A leucine on a helix of the target, a TIR domain-containing protein, lay at the centre of this site, with side chains from the second and third helices of a 65-residue minibinder gathered around it.

Target sequence: MPSPQLRVFISYPTSDGLDKARQAANLLKQVGLQVWIWHHSKTAGALTWREISNCIVNESDLVLYICTASSCQSWGQGQEAGYALNHRRKVIVVAIDAAMVPLELTARCYERVPSAQFVEKLRGIAINLPEITNRIQKLDDSVAATDLR

Starting binder: MSLEERFDKLALEFEKNPESKDLLFRLQILLNEIFKSGSKKAPYYEKRFKKYVFIYLKRIKELRQ

Predicted structure:
């Protein structure tokens, strides 16, 4: 059997990040990773915070944070990122164009990508994600992001 | 002053008070404005800002000993 199987939780703002989140989910699945991608709004299929927080801590090895112009105002992303950092989940940020990265995440591994190159750049990140995750684990920055909130 | 000059000046103040979350946040706002302006120097300022975040985090960790 091939080696696993990082489990990636995709955090994105529903207002302007869904298409990129879907593209990321597809690319991550193509390289053999398990992916969680959730809808934060709507009627049927919405998950409770209990379900989302459980997924981040118990069903995911890392959070891929899709950072758009809406991310600093996204209550859902803020909850997801804060919870992940408080439970020592690894957070990797992909910042789109000139999106402002939330201050608590700027000490994390992040890459800024032009929207027009998102698929190309995300494919490179996805292929290298296991190595990137191992480097993040060695850094061990337990103080950082909660204090910046 | 230009946005870049304002950033440089505020960064000197931050270097004197690296435990100041307020100064760090104000630096981030200027960085965002530098990006919005289309400045070709924005990546340079982003790299500097990331270093200031690490300086802040190190300082806060020391103070919580």
């Amino acid at each position: 059997m091939p080696s696993p199987q990082l489990r990636v939780f995709i955090s994105y703002p529903t207002s302007d990040g869904l298409d990129k989140a879907r593209q990321a989910a597809n690319l991550l699945k193509q390289v053999g990773l398990q992916v969680w991608i959730w809808h934060h709004s709507k009627t049927a299929g919405a998950l409770t915070w209990r379900e989302i927080s459980n997924c981040i801590v118990n069903e995911s090895d890392l959070v891929l944070y899709i950072c758009t112009a809406s991310s600093c105002q996204s209550w859902g992303q803020g909850q997801e990122a804060g919870y992940a950092l408080n439970h020592r989940r690894k957070v990797i940020v992909v910042a789109i164009d000139a999106a402002m990265v939330p201050l608590e995440l700027t000490a994390r591994c992040y890459e800024r990508v032009p929207s027009a190159q998102f698929v190309e750049k995300l494919r490179g990140i996805a292929i290298n994600l296991p190595e990137i995750t191992n480097r993040i684990q060695k850094l061990d920055d337990s103080v950082a992001a909660t204090d910046l909130r | 002053m230009s946005l870049e000059e304002r950033f440089d000046k505020l960064a000197l103040e931050f270097e004197k008070n690296p435990e100041s979350k307020d100064l760090l946040f104000r630096l981030q706002i200027l960085l965002n404005e530098i990006f919005k302006s289309g400045s070709k120097k924005a990546p340079y300022y982003e790299k500097r800002f990331k270093k200031y975040v690490f300086i802040y985090l190190k300082r806060i960790k020391e103070l919580r000993q």

All structures and outcomes here were computed, and none was confirmed by experiment. The leucine was L103, and like every residue numbered above 65 it belongs to the target. Each step made swaps in the best binder so far, the working design.

The first step paired F35Q with L57F, and the predicted outcome was a gain of affinity. On helix 3, L57 had rested against target L148, whereas F57 lay against L103 and E104. On helix 2, Q35 only grazed A98 and R112, where F35 had packed. Covering the leucine with a ring plausibly helped, though neither swap was tested alone. Both were kept.

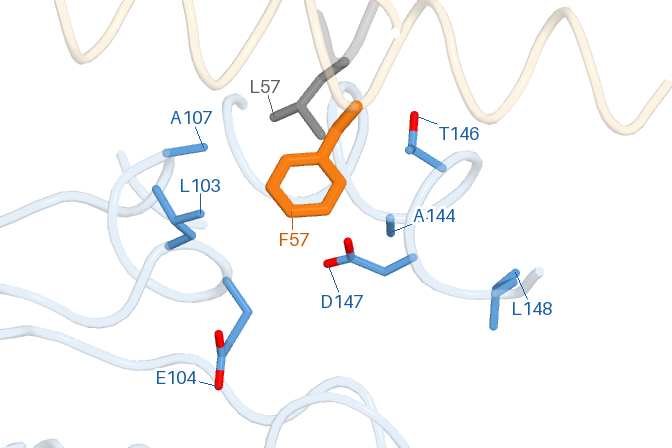
L57F near target L103, E104 and L148, with the old side chain gray, the new one orange and target residues blue. In every panel, a dashed line is a polar contact in that particular model; the text counts only contacts that most of the models share.

With K21I and K61I, modelled affinity fell far below that of the working design. K21 had only brushed target L103, and K61 had skimmed A145 and T146. Such light contacts hardly explain why the variant could no longer be placed reliably.

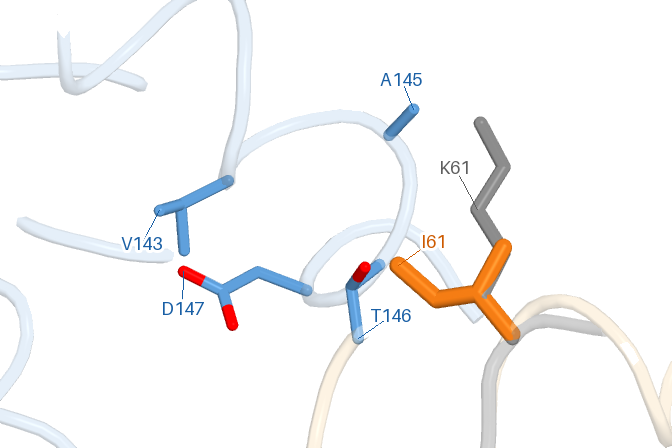
K61I, overlaid on the earlier pose, near target A145, T146 and D147.

Taken on its own, N32D appeared to disfavor predicted binding strongly. N32, on helix 2, had hydrogen-bonded to the target backbone at A98 and packed against M100; with aspartate, no dependable complex emerged. A carboxylate cannot donate a hydrogen bond and is costly to bury, either of which could have mattered.

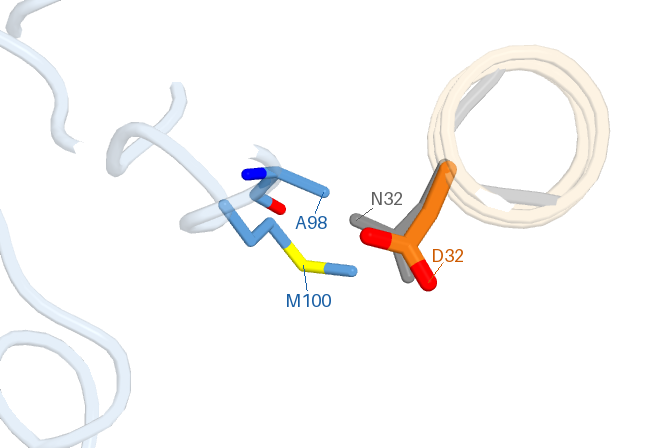
N32D, overlaid on the earlier pose, beside target A98 and M100.

Against the working design, N32H with K50Y was computed to be far worse. The swaps disturbed both the A98 contact and the helix 3 lysine that lay against target Y110. No trustworthy arrangement remained, and this step alone could not divide the blame.

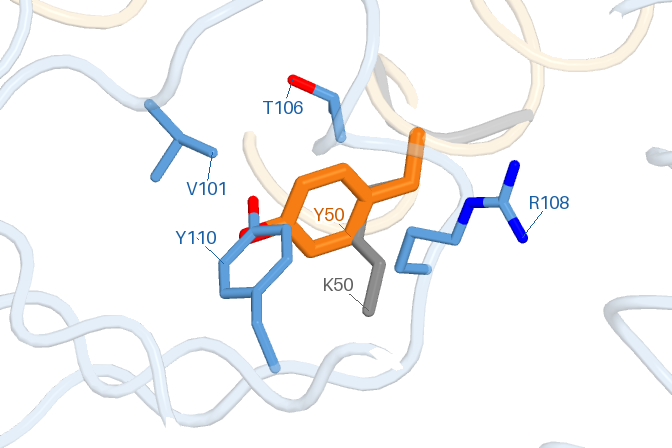
K50Y, overlaid on the earlier pose, near target T106 and Y110.

Had K21Q gone ahead, the expected result was a much poorer binder. Its position on the target became uncertain, although the lysine had scarcely reached L103. Since glutamine is polar but neutral, the lost positive charge was a reasonable suspect.

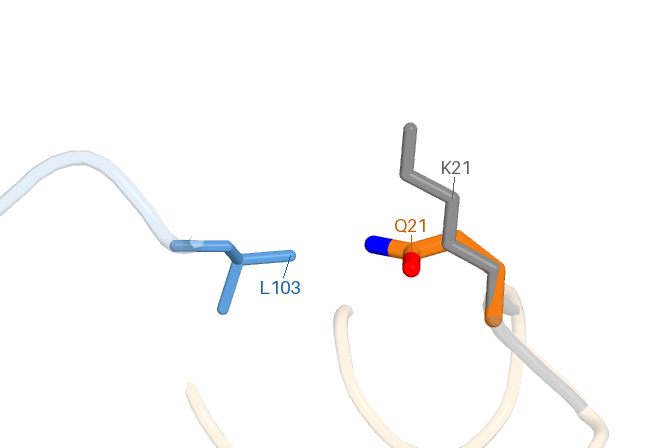
K21Q, overlaid on the earlier pose, beside target L103.

The variant carrying F25R and F54R was predicted to be the stronger binder. F54, on helix 3, had leaned on target V143, while R54 packed against A107 and hydrogen-bonded to its backbone. On helix 2, R25 just reached L103, where F25 had lacked a steady partner. The new backbone bond may have contributed, but the swaps came together, and both were carried forward.

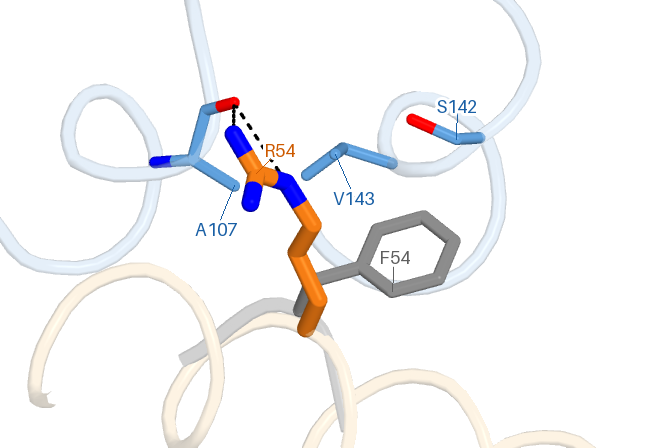
F54R near target A107, S142 and V143.

For E46D with Q65F, the prediction was a large loss of affinity. E46, on helix 3, had formed a salt bridge with target R112 and a hydrogen bond with Y110, while the terminal Q65 had no lasting contact. The variant found no convincing fit, perhaps because aspartate was too short to reach those partners, though the added phenylalanine could not be cleared.

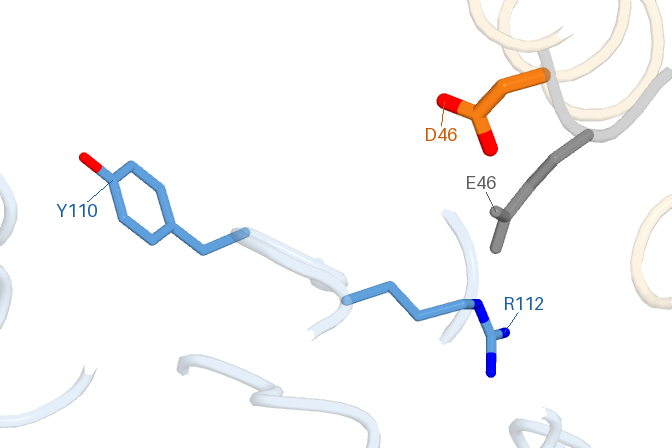
E46D beside target Y110 and R112.

After K36R and V53E, computed affinity was sharply diminished. K36 had only skirted target A98, but V53 had packed against T106 from helix 3. The variant's placement was unreliable; my guess is that a carboxylate was poorly tolerated in the valine's sheltered position near target E104.

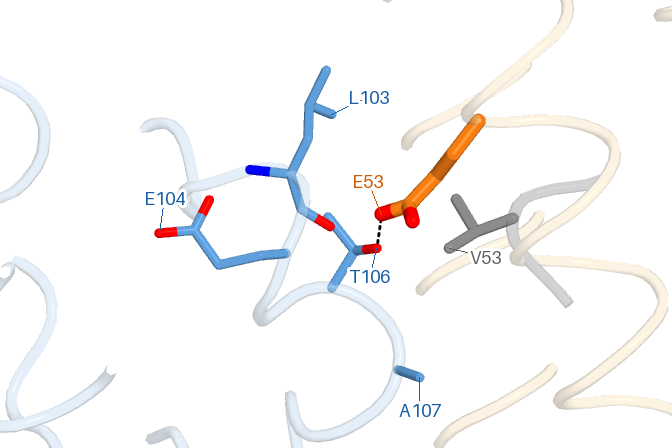
V53E among target L103, E104, T106 and A107.

By itself, N32H appeared to favor binding in the prediction. Histidine preserved the hydrogen bond to the A98 backbone and the contact with M100, and it added packing against A98 as the binder shifted. The swap was kept. In hindsight, K50Y was the likelier culprit in the earlier pair, although the working design had changed in between.

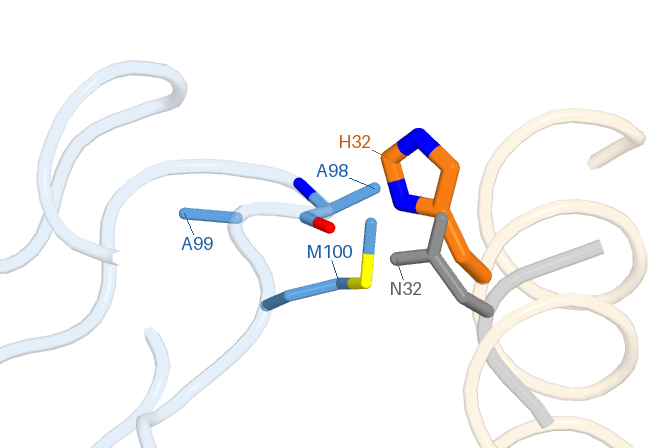
N32H beside target A98, A99 and M100.

Set against the new working design, I60V was modelled as roughly equivalent. I60, on helix 3, had no steady partner, and valine merely grazed target T146, as might be expected at the rim of a site. Binder K50 lost its packing on T106, and V53 its packing on L103, without evident cost. Isoleucine stayed.

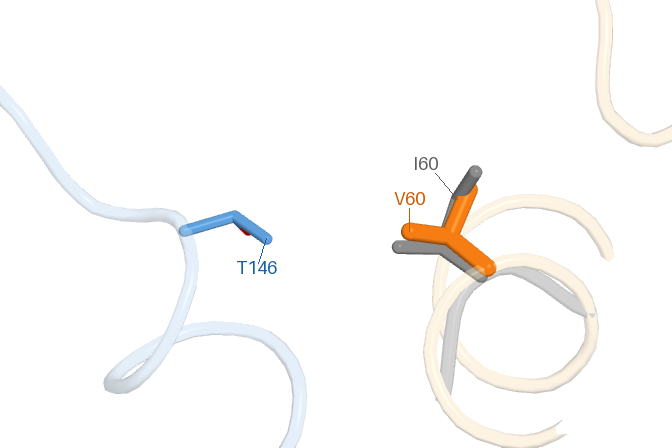
I60V near target T146, with the old binder overlaid on the new pose.

With H32Q and R54F in place, the variant was expected to outperform the working design. Q32 held the A98 backbone bond and the M100 packing, while the restored F54 gave up A107 and found no steady replacement. Elsewhere, binder Q35 packed against R112, K50 hydrogen-bonded to the C109 backbone and R64 paired with D147, as E46 and K50 let go of Y110. The gain may have come from this wider rearrangement, and neither swap could claim it alone. Both were adopted.

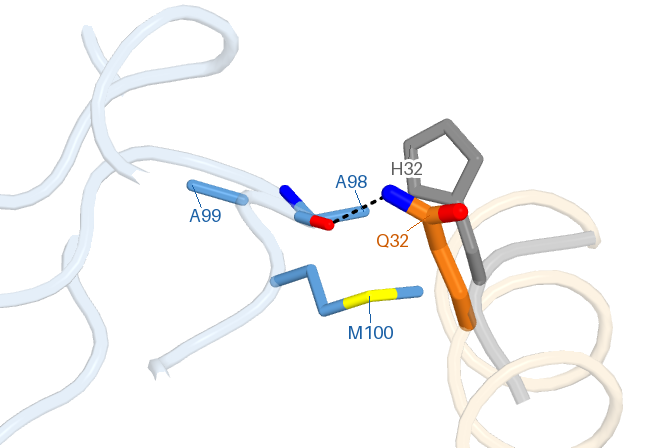
H32Q beside target A98, A99 and M100.

Built from that design, the Q28Y and Q32F variant was by far the weaker predicted binder. Both helix 2 glutamines had packed against target M100 while bonding to the backbone, Q28 at V101 and Q32 at A98. No credible complex formed with the rings, which probably crowded this loop as well as removing the amides that bonded to it.

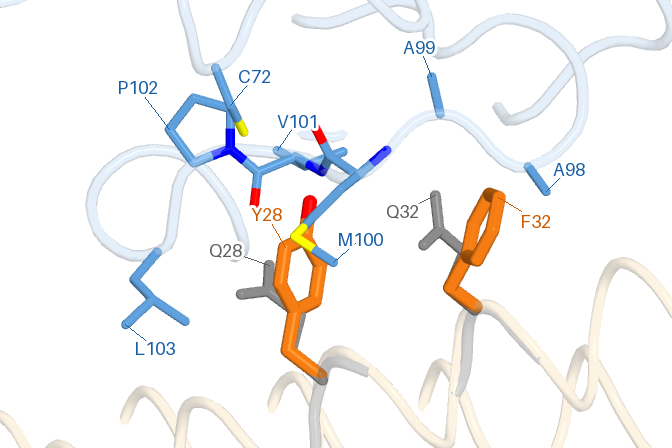
Q28Y and Q32F, overlaid on the earlier pose, near target A98, M100 and V101.

The predicted outcome of K21A with Q35Y was a loss of affinity. K21 had by then settled against target L103, a contact alanine did not maintain. Y35 packed against A98 and R112 just as glutamine had, but the distant salt bridge from binder R64 to D147 disappeared. The lost contacts offered a possible explanation without isolating either swap.

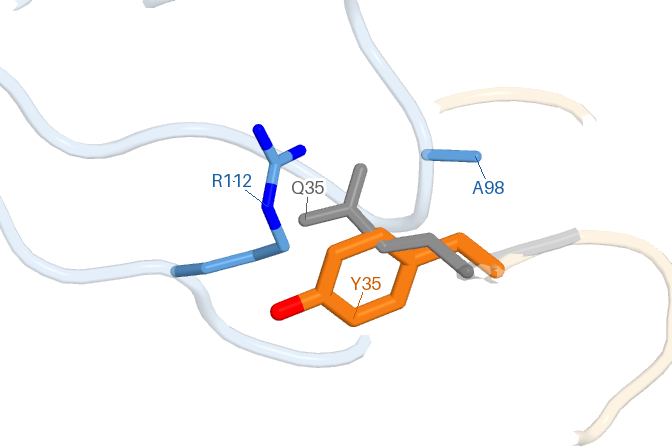
Q35Y beside target A98 and R112.

With Q28M and K36F, modelled affinity dropped steeply. Q28 had bonded to the V101 backbone and K36 had rested on A98, whereas the variant had no well-defined seat. Methionine approximates glutamine's size but lacks its amide, which again suggested that the backbone bond mattered, though the ring at position 36 may also have hurt.

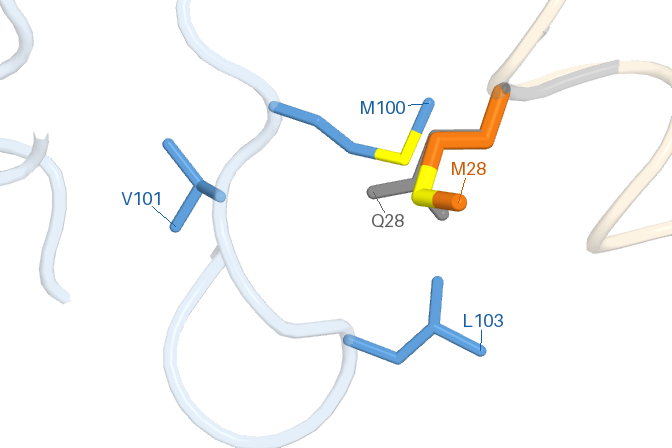
Q28M, overlaid on the earlier pose, near target M100, V101 and L103.

Taken together, K21R and I29V appeared about neutral for predicted binding. Arginine kept the L103 contact and added a salt bridge to E104, while V29 packed against M100, which I29 had only brushed. The binder shifted, and the added contacts brought no clear benefit, so neither swap was kept. Still, the result fitted a preference for a long, positive side chain at position 21.

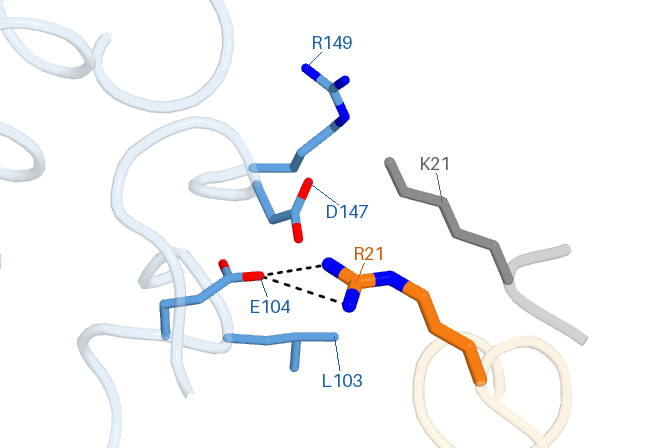
K21R near target L103, E104, D147 and R149.

Compared with the working design, L24M with Q32V was computed to be much worse. L24 had packed against target L103 from helix 2, and Q32 had engaged A98 and M100; afterwards the binding mode was unresolved. Valine's side chain cannot donate the hydrogen bond that asparagine, histidine and glutamine could all supply, a likely cause, although methionine may have contributed.

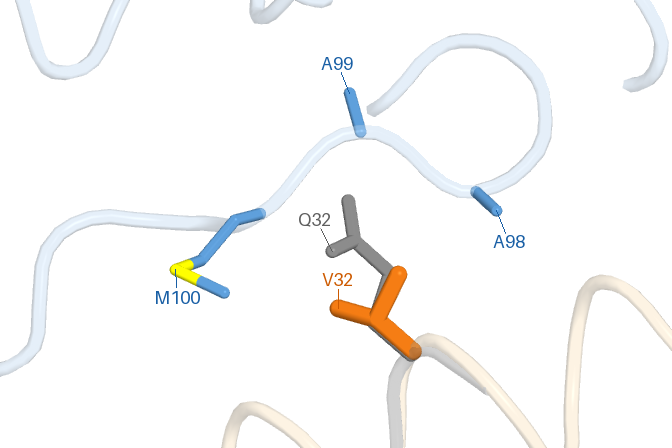
Q32V, overlaid on the earlier pose, beside target A98, A99 and M100.

The best design overall was therefore the one reached with H32Q and R54F. It differed from the start by F25R, N32Q, F35Q and L57F, and was predicted to bind far better, through a confidently modelled interface.

Final binder: MSLEERFDKLALEFEKNPESKDLLRRLQILLQEIQKSGSKKAPYYEKRFKKYVFIYFKRIKELRQ

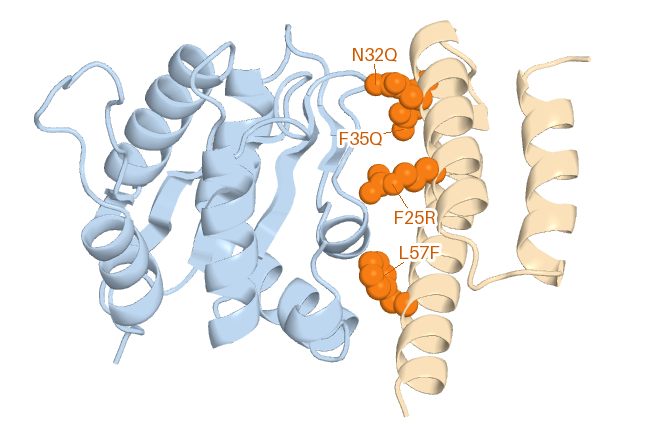
The final complex, with the target pale blue, the binder pale orange and side chains that differ from the start as orange spheres.

The predictions favored a binder that surrounded target L103 with nonpolar surface, supplied by L24, F49, V53 and F57 and by the long stems of K21 and R25. Along the target loop from A98 to V101, they favored side chains able to hydrogen-bond to the backbone while packing on M100: glutamine at binder position 28, and glutamine or histidine at 32. Around that core, binder Q35 and K36 rested on A98, K50 reached the C109 backbone, and E46 and R64 met opposite charges at target R112 and D147.

The clearest things to avoid, each tested singly, were aspartate at binder position 32 and glutamine in place of the positive residue at 21. Paired swaps also argued, less firmly, against hydrophobic residues at 21, 28 or 32, a shorter acid at 46, tyrosine at 50 and a negative charge at 53.